# Designing a minibinder against a DUF3168 protein

The target was a DUF3168 domain-containing protein from Pseudomonadota.

Target sequence: MTLAEIEAALEERLLAITPGIATAFENKTFTPVAGTEYQRINHLTNAPVDHAVTLDVTEDRGILQVSLFYPLDKGRVPAKSRAQLIRDQFKPPLTLTKGTGKVEILKTPSIGSGFPDGDRYMVPVSIYWRAFS

Starting binder sequence: SEKDEQIVQIEILFGMALARGDLPGFERQLAKRVRGIRLEDFEDFREFISEEDWRIFERIFRRVQ

Predicted starting complex, target first:
């Protein structure tokens, strides 16, 4: 399972949450709409070395970070409620599939403390995963 | 616990700093939060990030202690 497939599986799961919200992807232009919430995603991963592919099994681990940006002055509940939806969607035991590859969610997603960030209230969520290939 | 919450927050702030290219900002935030926290508290976190990113994290952590 390639890193791109792992990231796609994680992103597909995140984007399936209803209702959807606008999403800022890594290395892609995104223009926030005033007064409208959005989420930004970033991937942290320990990418495998190519020579490890000559073994029958390669383990990758990483973090999908979701930063929730909500309008200021609306209290904490809108963003924290969204964080809870994401936590519920990614709570273990959970295995995601892409082709023949599998991504396992290793632990309950972490929800960080909310804080003002620019013109938004930001709540971060971290999703911890593992994949064998 | 309050310590566990700070560990999670530090991990999150580091990931954000990498994404934004703002490691000096992370260092300032870490300096405010490092009381009672040891580098060893991040051994599980280390398993989820690259060796290069871990070296960056470790260097910053040791600088603020």
């Amino acid at each position: 399972m390639t890193l791109a497939e792992i990231e796609a599986a994680l992103e597909e799961r995140l984007l399936a949450i209803t209702p959807g919200i606008a999403t800022a992807f890594e290395n892609k232009t995104f223009t926030p709409v005033a007064g409208t919430e959005y989420q930004r995603i970033n991937h942290l991963t320990n990418a495998p070395v190519d020579h490890a592919v000559t073994l029958d099994v390669t383990e990758d681990r990483g973090i999908l970070q979701v930063s929730l940006f909500y309008p200021l002055d609306k209290g904490r509940v809108p963003a924290k409620s969204r964080a809870q939806l994401i936590r519920d969607q990614f709570k273990p035991p959970l295995t995601l599939t892409k082709g023949t590859g599998k991504v396992e969610i290793l632990k309950t997603p972490s929800i960080g403390s909310g804080f003002p960030d620019g013109d938004r209230y930001m709540v971060p969520v971290s999703i911890y995963w593992r994949a064998f290939s | 616990s309050e310590k566990d919450e700070q560990i999670v927050q530090i991990e999150i702030l580091f990931g954000m700093a990498l994404a934004r290219g703002d490691l000096p900002g992370f260092e300032r935030q870490l300096a405010k939060r490092v009381r009672g926290i040891r580098l060893e508290d991040f051994e599980d976190f280390r398993e989820f990030i690259s060796e290069e990113d871990w070296r960056i994290f470790e260097r910053i952590f040791r600088r603020v202690q």

Every structure and outcome described here came from a model's prediction, and none from an experiment.

## Helices 1 and 3 against the target's strands

The first mutant carried F45→L in binder helix 3. Its effect on predicted binding, relative to the parent (the best design so far, here the starting one), was to reduce it. F45 had rested against target I63, whereas leucine found no lasting partner, probably for lack of reach. A new salt bridge from binder D44 to target K107 did not compensate.

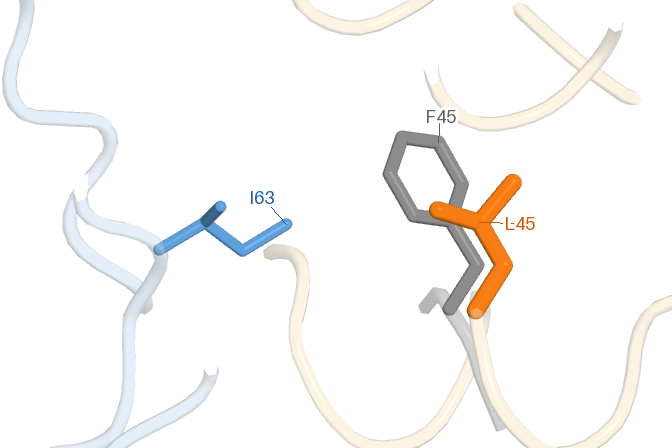
F45→L beside target I63, with the old side chain in gray, the new one in orange and the target in blue. Dashes in these pictures mark polar contacts in a single prediction; the text counts only contacts that most of the models share.

With R20→L in helix 1, the binder was predicted to bind less readily. Arginine had formed a salt bridge with target D117. Leucine, being uncharged, could not replace it and made no stable contact of its own.

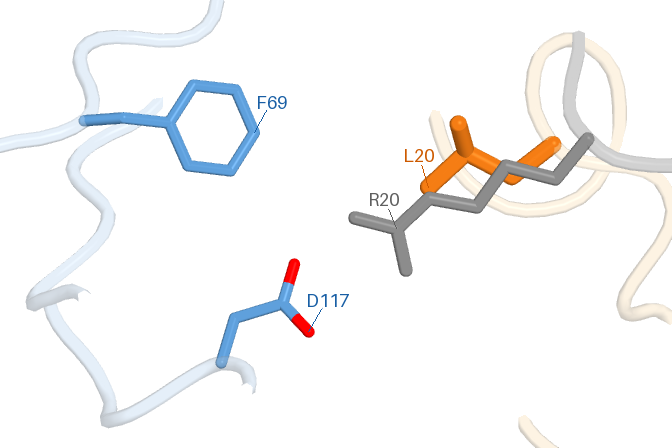
R20→L with target F69 and D117.

The F48→M mutant, in helix 3, looked like a far better binder in the model and became the parent. Methionine kept the ring's contacts with target R61, I63, L106 and Y128, and added G62 and a backbone hydrogen bond to N46. Helix 1 changed too: binder E5 engaged target G112 and S113, while binder Q9, E11 and I12 lost interactions with target S113, Y128 and Q65, respectively. The flexible side chain may have let the binder settle differently.

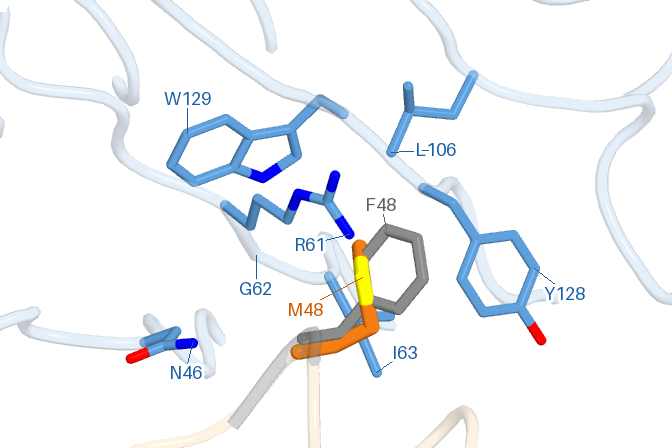
F48→M among target N46, R61, G62, I63, L106 and Y128.

With M16→R in helix 1 and D44→E in helix 3, the binder was expected to bind better, and both were carried forward. M16 had only grazed the area around target D117, and D44 had only grazed target K107. Each replacement formed a salt bridge with that neighbour, arginine supplying a positive charge and glutamate extra reach. Among other shifts, binder I12 traded target V125 for V66 and S67. Neither mutation could be credited alone.

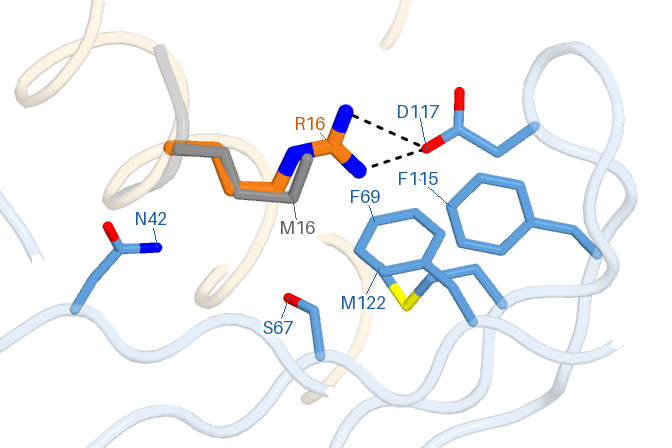
M16→R with target N42, S67, F69, F115, D117 and M122.

What Q9→M and L18→V, both in helix 1, did to predicted binding was reduce it. Methionine lay against target F115 and P124 but could not reproduce glutamine's hydrogen bonds to S113. Valine lost leucine's faint contact with target L44. The missing hydrogen bonds were a plausible cause, although the pairing left this open.

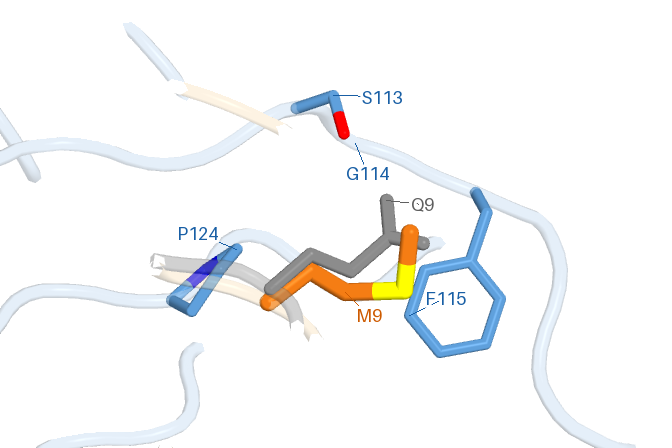
Q9→M with target S113, G114, F115 and P124.

## The patch around target I63 and Y128

After the reversion M48→F, the binder was predicted to bind more readily, and this mutant became the parent. Phenylalanine now kept all of methionine's contacts, including target G62 and N46, and binder E11 regained its hydrogen bond to target Y128. The preference at position 48 had thus reversed once R16 and E44 were present: the value of a side chain depended on the rest of the binder.

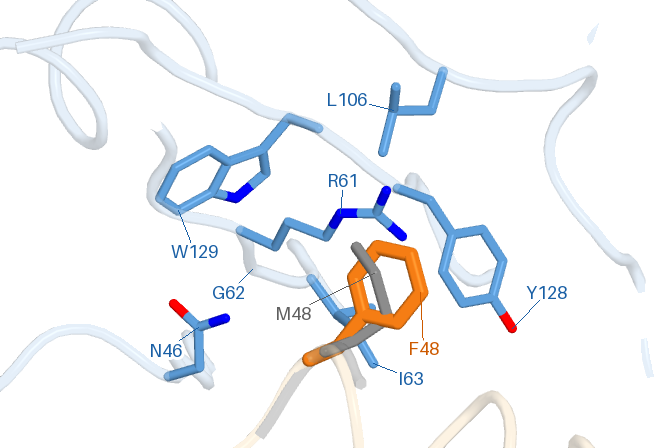
M48→F among target N46, R61, G62, I63, L106 and Y128.

The mutant combining E5→L in helix 1 with F48→L looked like a far worse binder in the model. L5 stayed against target G112 and S113 but lost the backbone hydrogen bond to S113, while L48 no longer reached target G62 or L106. The links from binder E11 to target Y128 and from binder E47 to target R61 also disappeared. With both helices affected, the blame could not be divided.

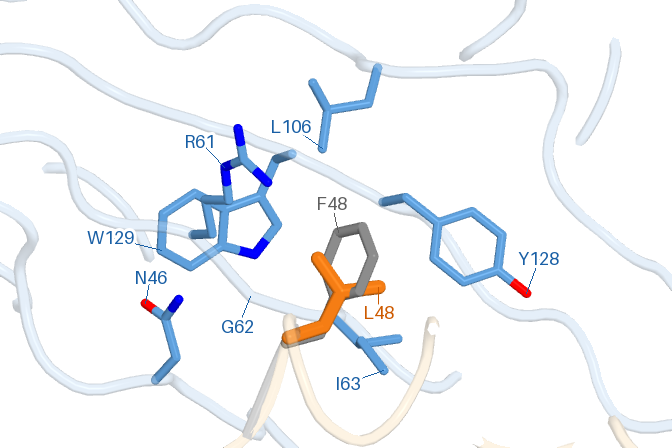
F48→L among target N46, R61, G62, I63, L106 and Y128.

## Helix 1 and the target's S110 to F115 stretch

With V8→E in place, the binder was expected to bind worse. Glutamate kept valine's contacts with target S110, G112 and P124, reached I111 and hydrogen-bonded to S126, so the contacts did not explain the result. Partly burying a charge may have cost more than the new bonds returned.

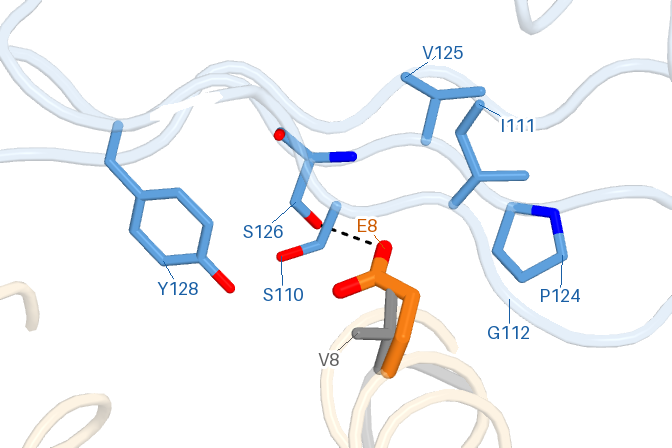
V8→E with target S110, I111, G112, P124 and S126.

The effect of E11→R was to reduce predicted binding sharply. E11 had hydrogen-bonded to target Y128 and, through a backbone contact, to Q65. The mutant could not be placed reliably on the target, so its contacts were unknown. A longer, positive side chain presumably suited this site poorly.

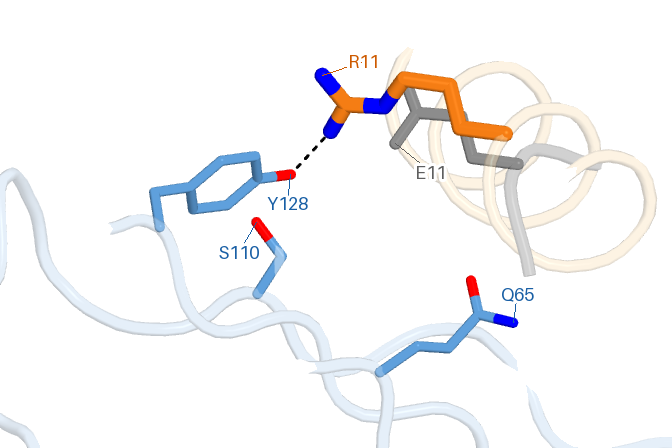
E11→R with target Q65, S110 and Y128.

Carrying L13→F, the binder was predicted to bind less readily. The new ring settled against target F115, which leucine had only brushed, but neighbouring binder I12 lost target V66 and S67. The extra bulk may have eased the helix away from that strand.

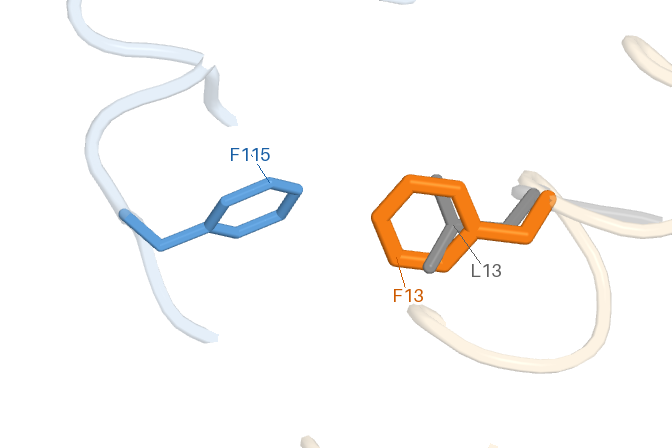
L13→F beside target F115.

The mutant pairing E5→L with R33→W, in helix 2, looked like a far worse binder in the model. Tryptophan made fuller contact with target F115 than arginine had, but L5 again lacked the backbone bond to target S113, and binder I12 lost target S67. Both mutants containing E5→L had fared very badly, which cast suspicion on that mutation without isolating it.

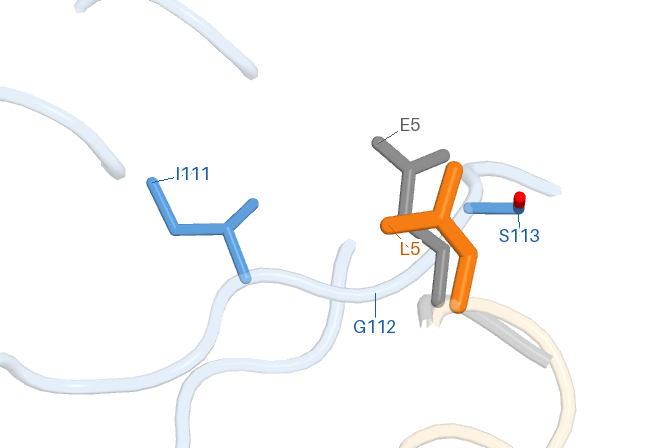
E5→L with target I111, G112 and S113.

## Polar and aromatic contacts on helices 1 and 3

With E47→Q in helix 3, the binder was expected to bind about the same, and the parent was retained. Glutamine kept the backbone hydrogen bond with target N46 and gave up the salt bridge to R61. That bridge apparently contributed little, as is common where water competes for the charges.

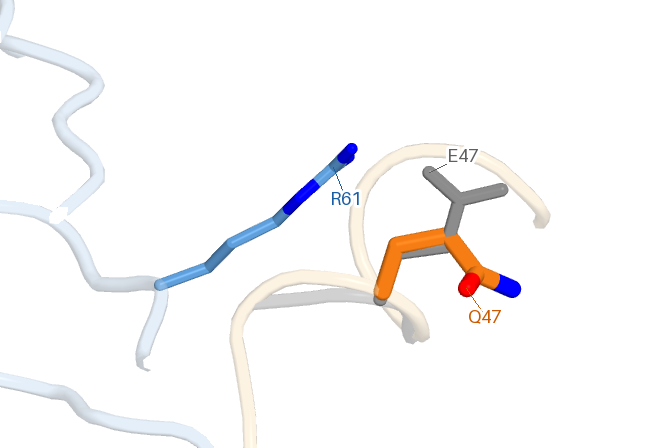
E47→Q beside target R61.

What E5→Y did to predicted binding was reduce it greatly. Tyrosine preserved both the contacts with target G112 and S113 and the backbone bond to S113, leaving the drop unexplained. Loss of that bond therefore could not account for every result at position 5; glutamate's charge or shape might have mattered instead.

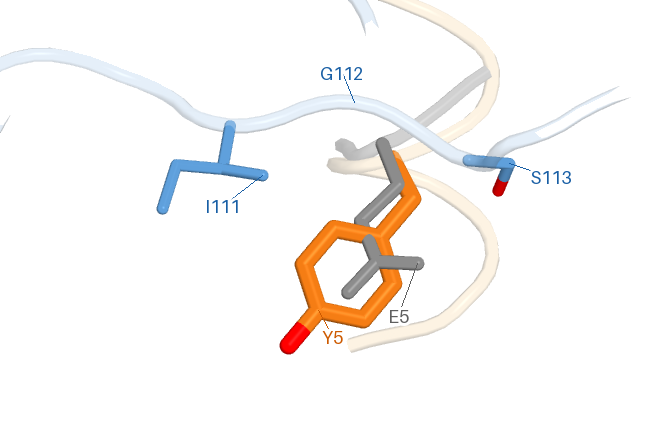
E5→Y with target I111, G112 and S113.

After F45→S, the binder was predicted to bind less readily. Serine lost the ring's contacts with target L44 and I63, and the backbone bonds from binder F48 to target N46 and from binder S50 to target T45 went too. New contacts at binder E11 did not make up the difference. As with leucine earlier, a smaller side chain seemed unable to span the gap.

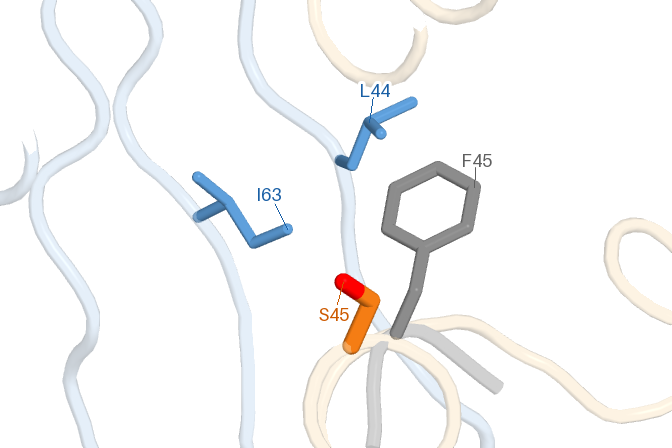
F45→S with target L44 and I63.

The Q9→M mutant, this time without a second mutation, looked like a worse binder in the model. Methionine touched target F115, M122 and P124 but gave up the hydrogen bond to the S113 backbone, and binder I12 lost target S67. Wider hydrophobic contact appeared to be a poor exchange for that polar link.

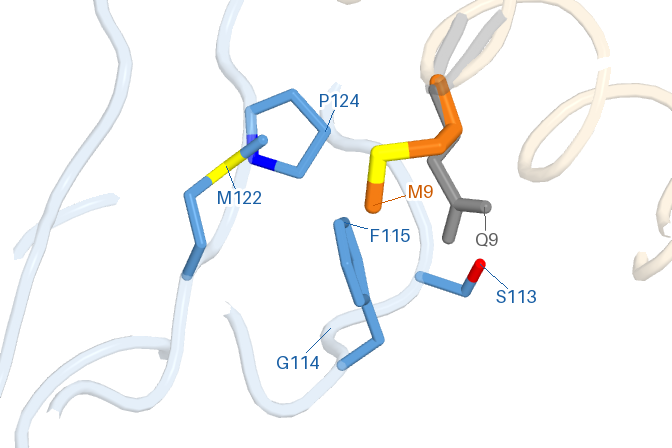
Q9→M with target S113, F115, M122 and P124.

With F48→L alone, the binder was expected to bind worse. Leucine again missed target G62 and L106, and binder E11 and E47 again lost their links to target Y128 and R61. Its short, branched side chain probably filled the site less well than phenylalanine or methionine. The decline was milder than with E5→L added, suggesting that E5→L had done harm of its own.

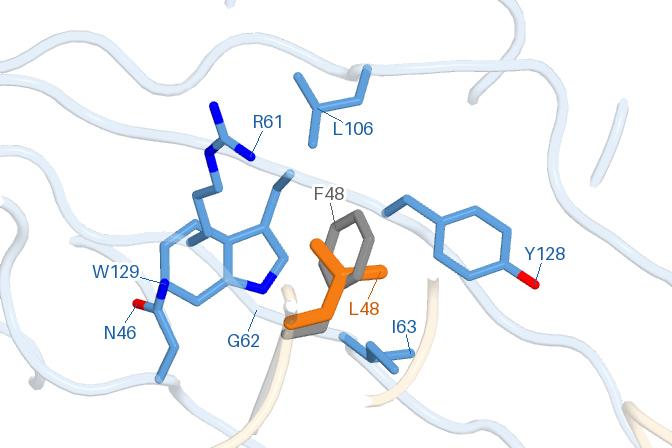
F48→L among target N46, R61, G62, I63, L106 and Y128.

## The whole interface

The best design overall was the parent obtained by restoring F48. It differed from the start only by M16→R and D44→E, was predicted to bind far better, and had a confidently modelled interface.

Final binder sequence: SEKDEQIVQIEILFGRALARGDLPGFERQLAKRVRGIRLEDFEEFREFISEEDWRIFERIFRRVQ

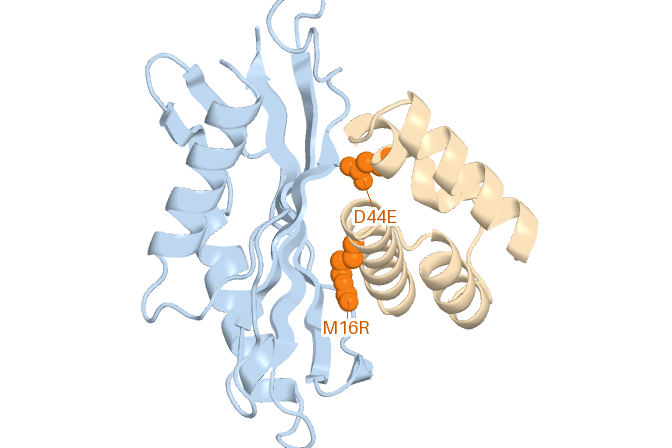
The final complex, with the target in pale blue, the binder in pale orange and the side chains from M16→R and D44→E as orange spheres.

On binder helix 3, the predictions favored large hydrophobic side chains: F45 against target L44 and I63, and F48 against target R61, G62, I63, L106 and Y128. Methionine was preferred at 48 only in the starting background. They also favored complementary charges, introduced together, with binder R16 facing target D117 and binder E44 facing target K107. Arginine was preferred to leucine at binder position 20, whereas the charge at 47 was dispensable.

Along helix 1, the predictions favored glutamate at 5 beside target G112 and S113, a small nonpolar valine at 8, and hydrogen-bonding Q9 and E11 facing target S113 and Y128, with binder I12 seated on target Q65 to S67. They disfavored shrinking either helix 3 ring to leucine, placing hydrophobic residues at 5 or 9, putting an acid at 8, reversing the charge at 11 and adding bulk at 13, even where the change created new contacts.